# Fitting a helical minibinder to a pentacotripeptide-repeat surface

How can a small protein grip a surface that mixes greasy side chains with acids, hydroxyls and backbone groups? Covering the nonpolar parts is favorable, but any polar group buried along the way gives up water and needs a new partner. The target posing this problem is the pentacotripeptide-repeat region of a PRORP domain-containing protein from Selaginella moellendorffii.

Target sequence: MSKRTLVTWTALIAGYAHFGHGRDAIQIFHEMEVEGIDPDDLCFLKVISACTHIGLLEKALNYLLSMSSDHCLEPSQEHYVCVADGFGRIGNLKRAEEVIYGMPYKPNAEALGALLGACRIHPQNSPTIGKRAANQVLRDNNPKDVHRLLHIFT

Starting binder, 64 residues: MFIIMLFQILLRRLKRSIRRLKRKIKNGKGTKKIRKRLKKFQRIYKKHFKVYKKQVKIYKAENQ

Backbone model:
């Protein structure tokens, strides 16, 4: 291919990540950077997702931080949630919670849902984290979101 | 502890990027794009520093 756009690179990264080839997705991201193509928010979301799905959580965190520190990009809640989901899947609920409550946003329904979902999967790891997230859902959300999120505990 | 460490890493990296752009401006390479980028890094640093200080306060209160 004689030229590659950010859209093409992002599609390649997303495709490899989707089919479980996360290390290849990471390599493609690096090749994109070597060719001088600047990543955007979506591109970072795809490479962070690739990292979390293969358990490379330190690398996922490094990508998340580099958005701000190296690229002048402010991660959305979706980027933070992606990393927190990674920690939740391996049972590290404390770090998942710290990522969600450490972001410079009030946690939205998706963020709290990620914590509640992790607590359902690992009920013995940190019951206080699930209770805290559920109480915030009740305090902050409309009835539709509350109903959906609290279903995880029933 | 984990979140405090993450903020420390982020703030250190942001400071490094800010210093790099200030050096470019000092060396006569301060284009409009570079100055706008510097302001954005400084805004991001200030925002995260506020959150960092809040998290340090919470940590100290929990570990008395």
């Amino acid at each position: 291919m004689s030229k590659r756009t950010l859209v093409t690179w992002t599609a390649l990264i997303a495709g490899y990540a989707h089919f479980g080839h996360g290390r290849d997705a990471i390599q493609i991201f690096h090749e994109m950077e070597v060719e001088g193509i600047d990543p955007d928010d979506l591109c970072f979301l795809k490479v962070i997702s690739a990292c979390t799905h293969i358990g490379l959580l330190e690398k996922a965190l490094n990508y998340l931080l580099s958005m701000s520190s190296d690229h002048c990009l402010e991660p959305s809640q979706e980027h933070y949630v992606c990393v927190a989901d990674g920690f939740g899947r391996i049972g590290n609920l404390k770090r998942a919670e710290e990522v969600i409550y450490g972001m410079p946003y009030k946690p939205n329904a998706e963020a709290l849902g990620a914590l509640l979902g992790a607590c359902r999967i690992h009920p013995q790891n940190s019951p206080t984290i699930g209770k805290r997230a559920a109480n915030q859902v009740l305090r902050d959300n409309n009835p539709k979101d509350v109903h959906r999120l609290l279903h995880i505990f029933t | 502890m984990f979140i405090i460490m993450l903020f420390q890493i982020l703030l250190r990296r942001l400071k490094r990027s800010i210093r790099r752009l200030k050096r470019k401006i000092k060396n006569g390479k301060g284009t409009k794009k570079i100055r706008k980028r510097l302001k954005k890094f400084q805004r991001i640093y200030k925002k995260h520093f506020k959150v960092y200080k809040k998290q340090v306060k919470i940590y100290k209160a929990e570990n008395q």

All structures and outcomes here are computed, and no affinity has been measured.

The binder's first helix lies along target L61, L65 and S69, with its N-terminal end near F87 and E98. Its second helix crosses the target loops carrying C72, E74 and P104. Each mutant alters the running best, initially the starting binder, and is compared with it.

## 1. R13V

The R13V mutant is built from the running best, and is predicted to be a far weaker binder. Binder R13 hydrogen-bonds to target N62 and rests against S69. Valine has neither the reach nor the donor groups for that bond, which may be why no reliable pose emerges. Arginine stays.

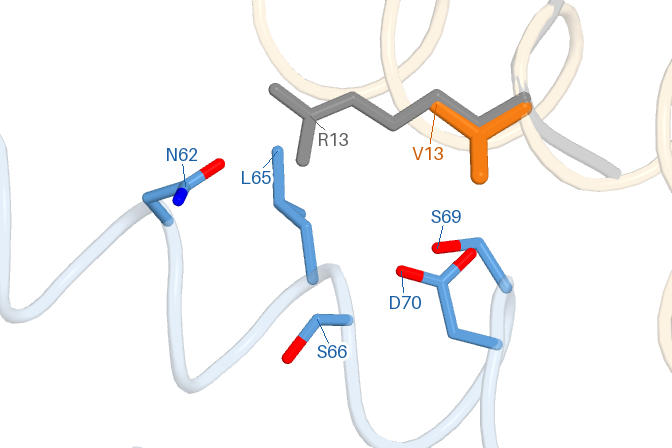
R13V laid onto the earlier pose near target N62, L65 and S69, with the old side chain gray, the new one orange and target residues blue. These views use one predicted model apiece and draw its polar contacts as dashes; the text goes by what most predictions agree on, which may be fewer bonds.

## 2. L10F and K40Y

Together, L10F and K40Y appear highly detrimental to predicted binding. Binder L10 sits against target L65, while K40 lies on C72 and hydrogen-bonds to its backbone. The mutant has no dependable placement. Either ring might crowd the interface, but their effects cannot be separated, and both changes are dropped.

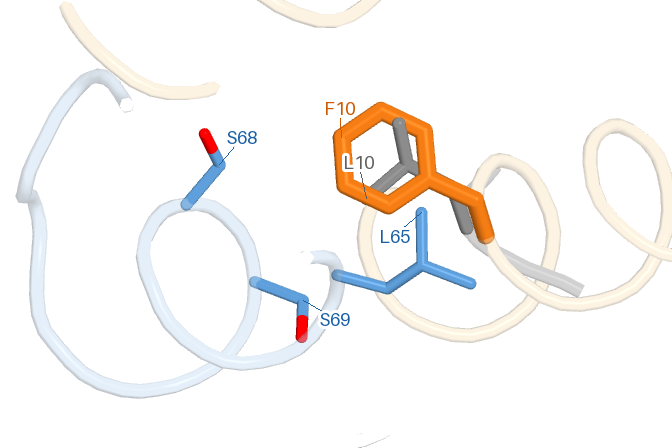
L10F beside target L65, S68 and S69.

## 3. R13H

Mutant R13H is modelled as a severely compromised binder. It too lacks a credible pose. Histidine can donate a hydrogen bond, but is much shorter than arginine and usually neutral. Together with valine, it suggests that reaching target N62 takes length, and perhaps charge, as well as polarity. R13 remains.

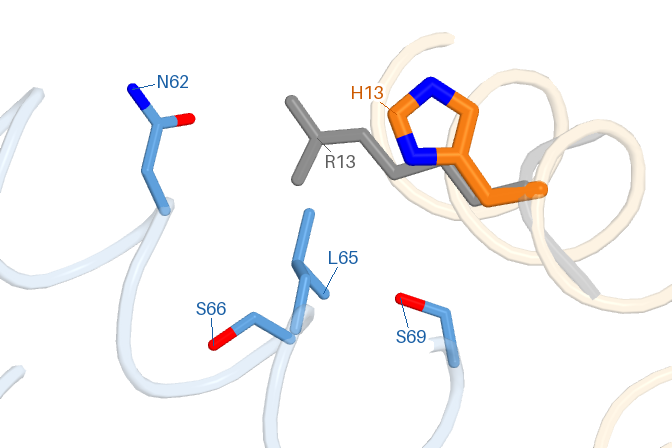
R13H beside target N62, L65, S66 and S69.

## 4. I9Y and H48E

The predicted affinity with I9Y and H48E trails that of the running best by a wide margin. Binder I9 originally touches target L65, and H48 touches P104. With no trustworthy pose, we cannot tell whether the cause is tyrosine's bulk, the new negative charge, or both. Neither is kept.

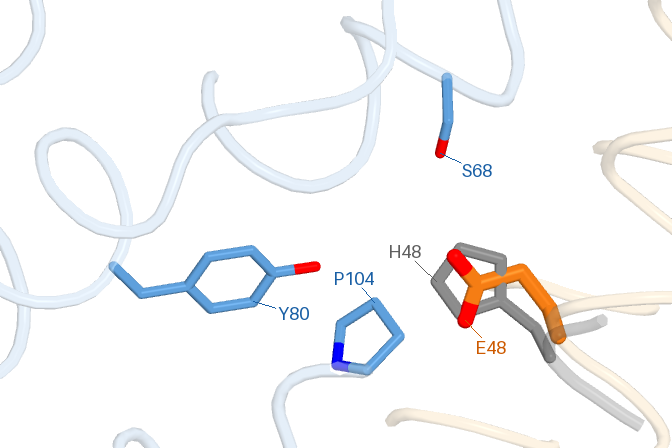
H48E beside target S68, Y80 and P104.

## 5. Q55E

The expected effect of Q55E on affinity is strongly detrimental. Binder Q55 only grazes target Y101 and G102, yet the mutant finds no convincing pose. Such light contact does not explain the result. Possibly a carboxylate is unwelcome near the backbone carbonyls at the end of this target helix. Glutamine stays.

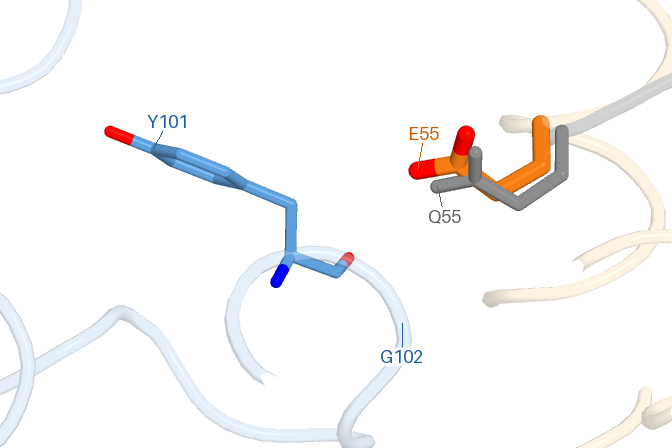
Q55E beside target Y101 and G102.

## 6. K22Q and R37Y

Built from the running best, the mutant with K22Q and R37Y is predicted to bind far more strongly. Binder position 22 makes no lasting target contact in either form. R37 hydrogen-bonds to the backbone of target D70 and leans on C72, whereas Y37 merely brushes C72.

Elsewhere, binder L6 and R13 gain contact with target L65, F2 trades packing on E98 for a backbone hydrogen bond to it, and H48 leaves P104. A better-seated first helix may account for the gain, though neither change can be credited alone. Both are carried forward.

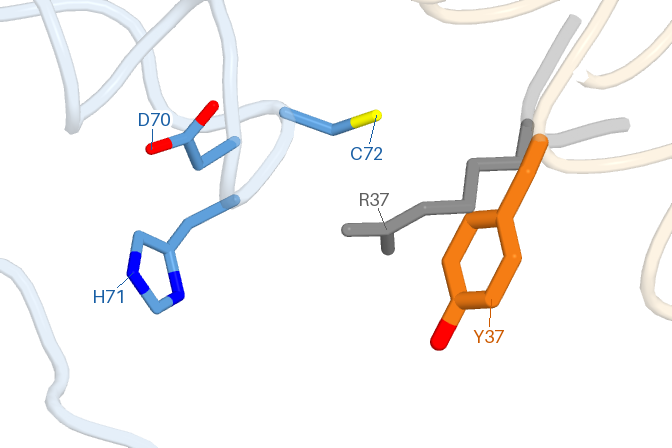
R37Y beside target D70, H71 and C72.

## 7. I9E

I9E appears beneficial to predicted binding. Both side chains lie against target L65, so the contacts offer no clear explanation. Glutamate's methylenes may preserve the packing while its charge faces water, possibly pairing with binder R12 or R13 a helical turn away. E9 joins the running best.

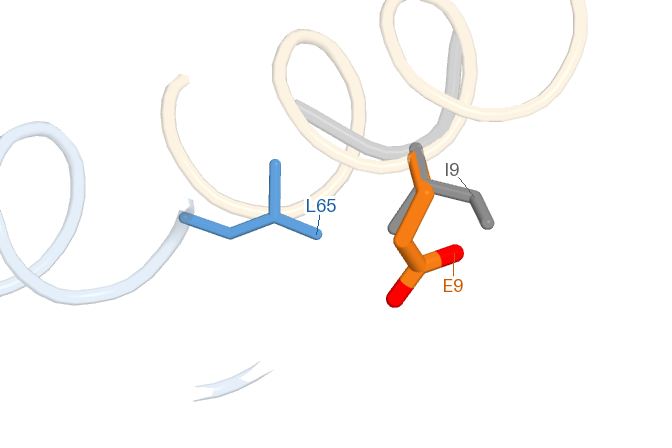
I9E beside target L65.

## 8. K40I

Mutant K40I is modelled as a compromised binder. In the running best, K40 simply packs against target C72, and isoleucine does too. Binder F7 gains contact with target Y80 and G102, and Y37 with C72, but L14 loses S69 and I44 loses C72. A branched side chain may disturb how its neighbors settle. Lysine stays.

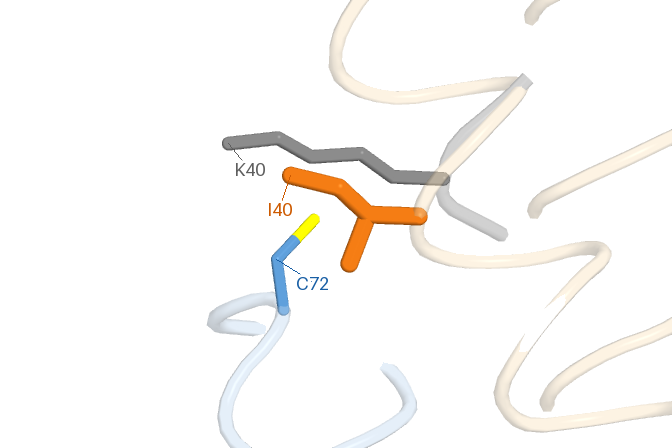
K40I beside target C72.

## 9. I3N and S17T

With I3N and S17T, predicted affinity falls far below that of the running best. Binder T17 keeps serine's hydrogen bond to the backbone of target S69. I3 packs against target E98 and G102 and hydrogen-bonds to E98 through its backbone, but N3 hardly reaches E98. Neighboring F2 also leaves target L61, F87 and R95.

The disruption centers on position 3, making asparagine the likelier cause, although the pair cannot prove it. Both changes are discarded.

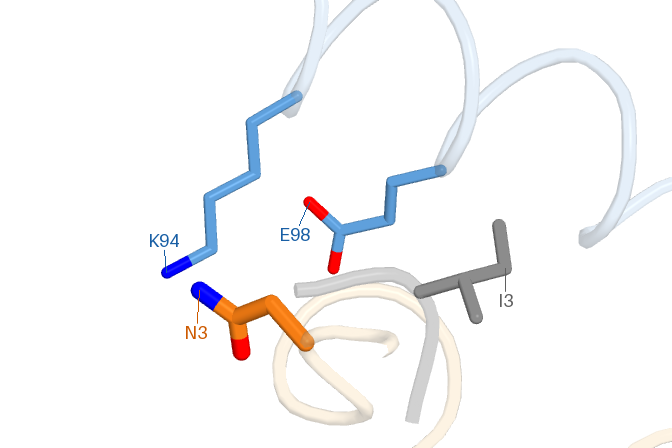
I3N near target K94 and E98, with the old binder laid onto the new pose.

## 10. F2D

The expected effect of F2D on affinity is very detrimental. Binder F2 nestles among target L61, F87, R95 and V99, with a backbone hydrogen bond to E98. Aspartate only skims E98. Binder I3 also loses its bond to E98, E9 leaves L65, and K47 loses its salt bridge with target E74.

The ring probably anchors this end of the helix, and a small anion can neither fill its largely nonpolar site nor sit comfortably beside an acid. F2 stays.

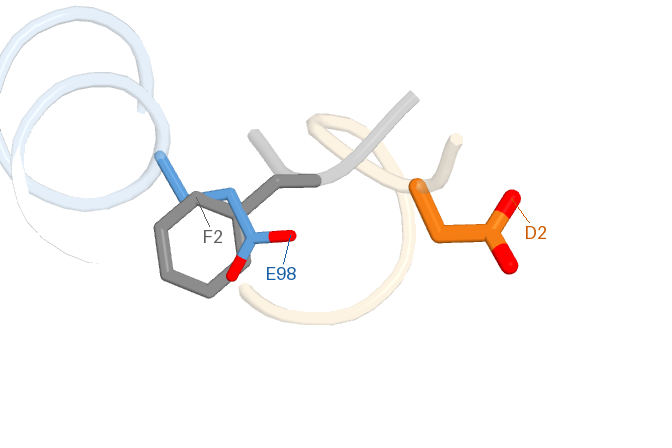
F2D near target E98, with the old binder laid onto the new pose.

## 11. V51H

The V51H mutant, built from the running best, is predicted to be the stronger binder. Valine only packs against target P104. Histidine keeps that contact and adds a hydrogen bond to the backbone of G102, so its ring plausibly serves as both packing surface and polar partner. Binder F7, Y37 and F41 also gain contact with target Y80, C72 and D70, respectively. H51 is carried forward.

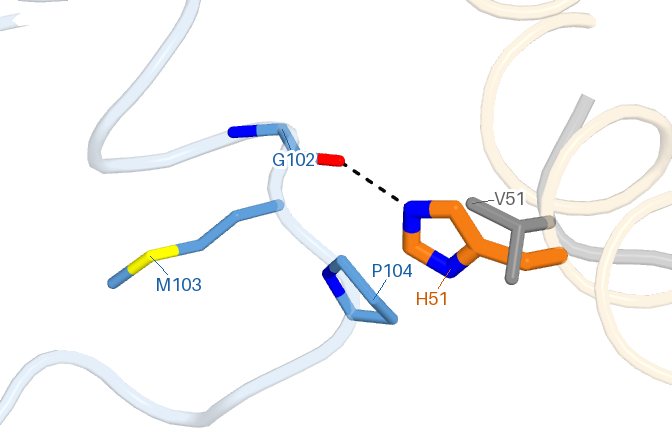
V51H beside target G102, M103 and P104.

## 12. F41Y

F41Y appears largely inconsequential for predicted binding. Binder F41 covers target S69, D70 and C72. Tyrosine keeps S69 and C72, gives up D70 and hydrogen-bonds to the S69 backbone. Binder K40 regains its bond to the C72 backbone, while M1 leaves target E98. The new bonds may only repay lost packing and the cost of taking polar groups out of water. F41 is retained.

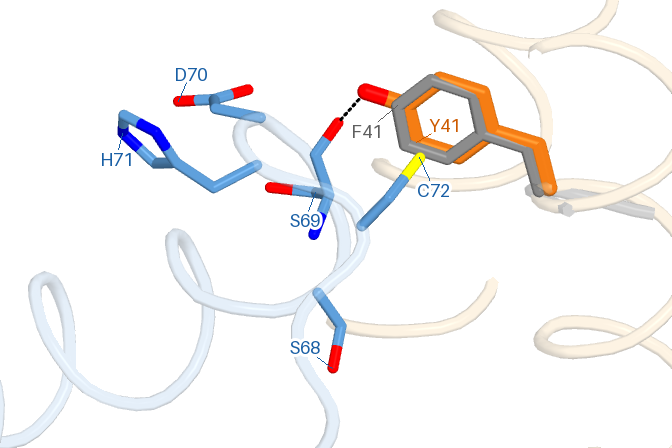
F41Y beside target S69, D70 and C72.

## 13. F7R

Mutant F7R is modelled as a poorer binder than the running best. Binder F7 rests on target Y80, whereas arginine hydrogen-bonds to the G102 backbone instead. Binder F2 and I3 both lose target V99, and Y37 loses C72. The added bond apparently cannot make up for the missing nonpolar contact. Phenylalanine stays.

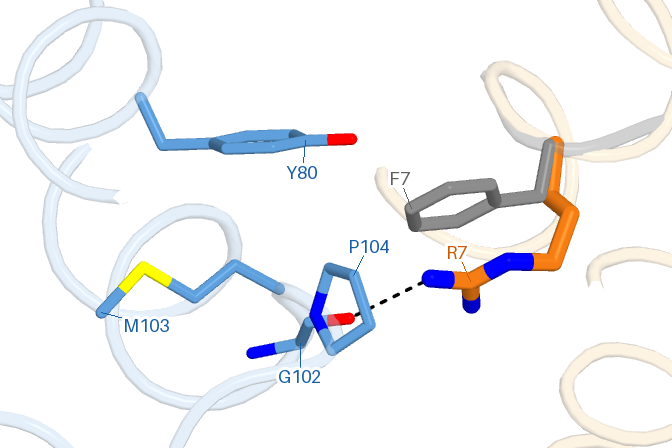
F7R beside target Y80, G102 and P104.

## 14. K40I and H51I

The predicted affinity conferred by K40I and H51I trails that of the running best. Binder I40 still touches target C72. I51 keeps P104 but cannot form histidine's bond to G102. Binder M1, I3 and F7 lose target E98, V99 and Y80, respectively. The missing bond may matter, but K40I was unfavorable alone, so the share due to H51I is unknown. Neither is kept.

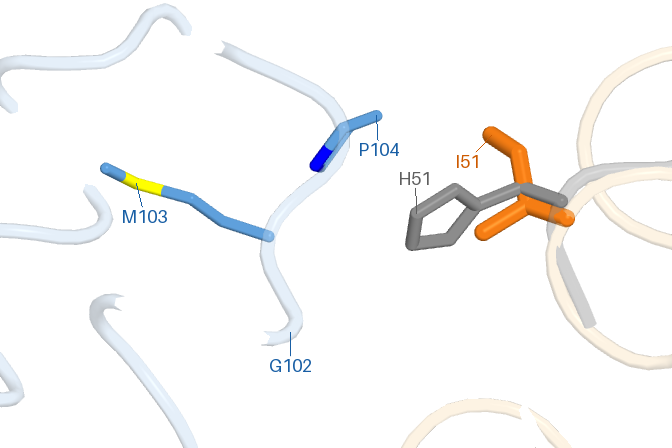
H51I beside target G102, M103 and P104.

## 15. L6F

Little or no effect on affinity is expected from L6F. Binder L6 lies against target L61 and L65, and phenylalanine keeps both while also reaching L64. This leucine-rich patch seems to have room for a ring, but leucine may already cover it well enough. L6 stays.

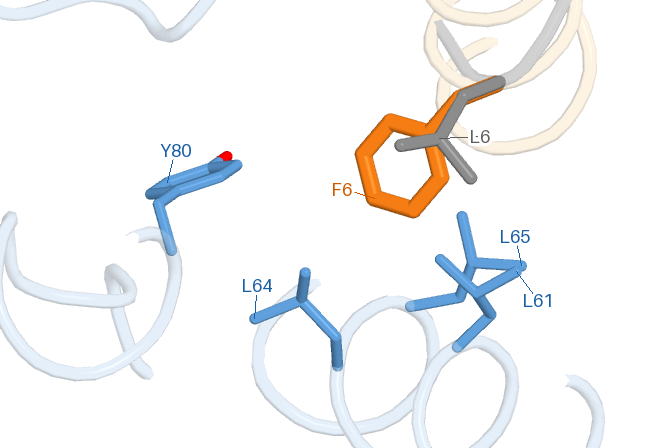
L6F beside target L61, L64, L65 and Y80.

## 16. I3K

Built from the running best, the I3K mutant is predicted to bind far more weakly. Binder I3 fits against target E98, V99 and G102, with its backbone hydrogen-bonded to E98. Lysine scarcely meets E98 despite their opposite charges. Binder F2 shifts off target L61 and F87 onto E98, and new contacts from F7 to G102 and H48 to P104 do not compensate.

As with the asparagine mutant, the inference is that nonpolar packing at position 3 helps hold F2 in place. Isoleucine stays.

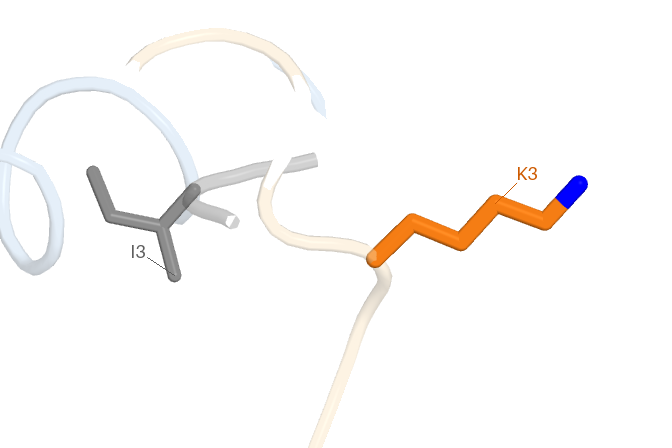
I3K with the old binder laid onto the new pose, where no target residue is close enough to be drawn.

## What this target wants from a binder

The best design overall carries I9E, K22Q, R37Y and V51H. Its modelled pose is well defined, and it is predicted to bind far better than the starting binder.

Final sequence: MFIIMLFQELLRRLKRSIRRLQRKIKNGKGTKKIRKYLKKFQRIYKKHFKHYKKQVKIYKAENQ

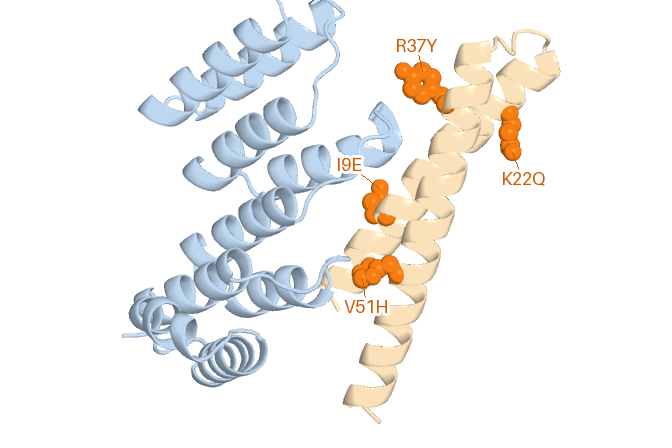
The final complex, with the target pale blue, the binder pale orange and the side chains that differ from the start as orange spheres.

The predictions favor a nonpolar anchor at the start of the binder's first helix: F2 among target L61, F87, R95 and V99, I3 against E98, V99 and G102, and F7 on Y80. Position 6 accepts leucine or phenylalanine. Farther along, they favor glutamate over isoleucine at 9 and the long arginine at 13, which reaches target N62. L10 on target L65 and S17 at the S69 backbone are retained, though neither was varied alone.

On the second helix, they favor lysine over isoleucine at 40, histidine at 51 for target G102 and P104, and neutral glutamine at 55. Either phenylalanine or tyrosine serves at 41. Y37 and Q22 are supported only as a pair.

The predictions argue against charged replacements at 2, 3 or 7, shorter side chains at 13, and an acid at 55. An extra hydrogen bond looks most useful when it preserves the packing already there.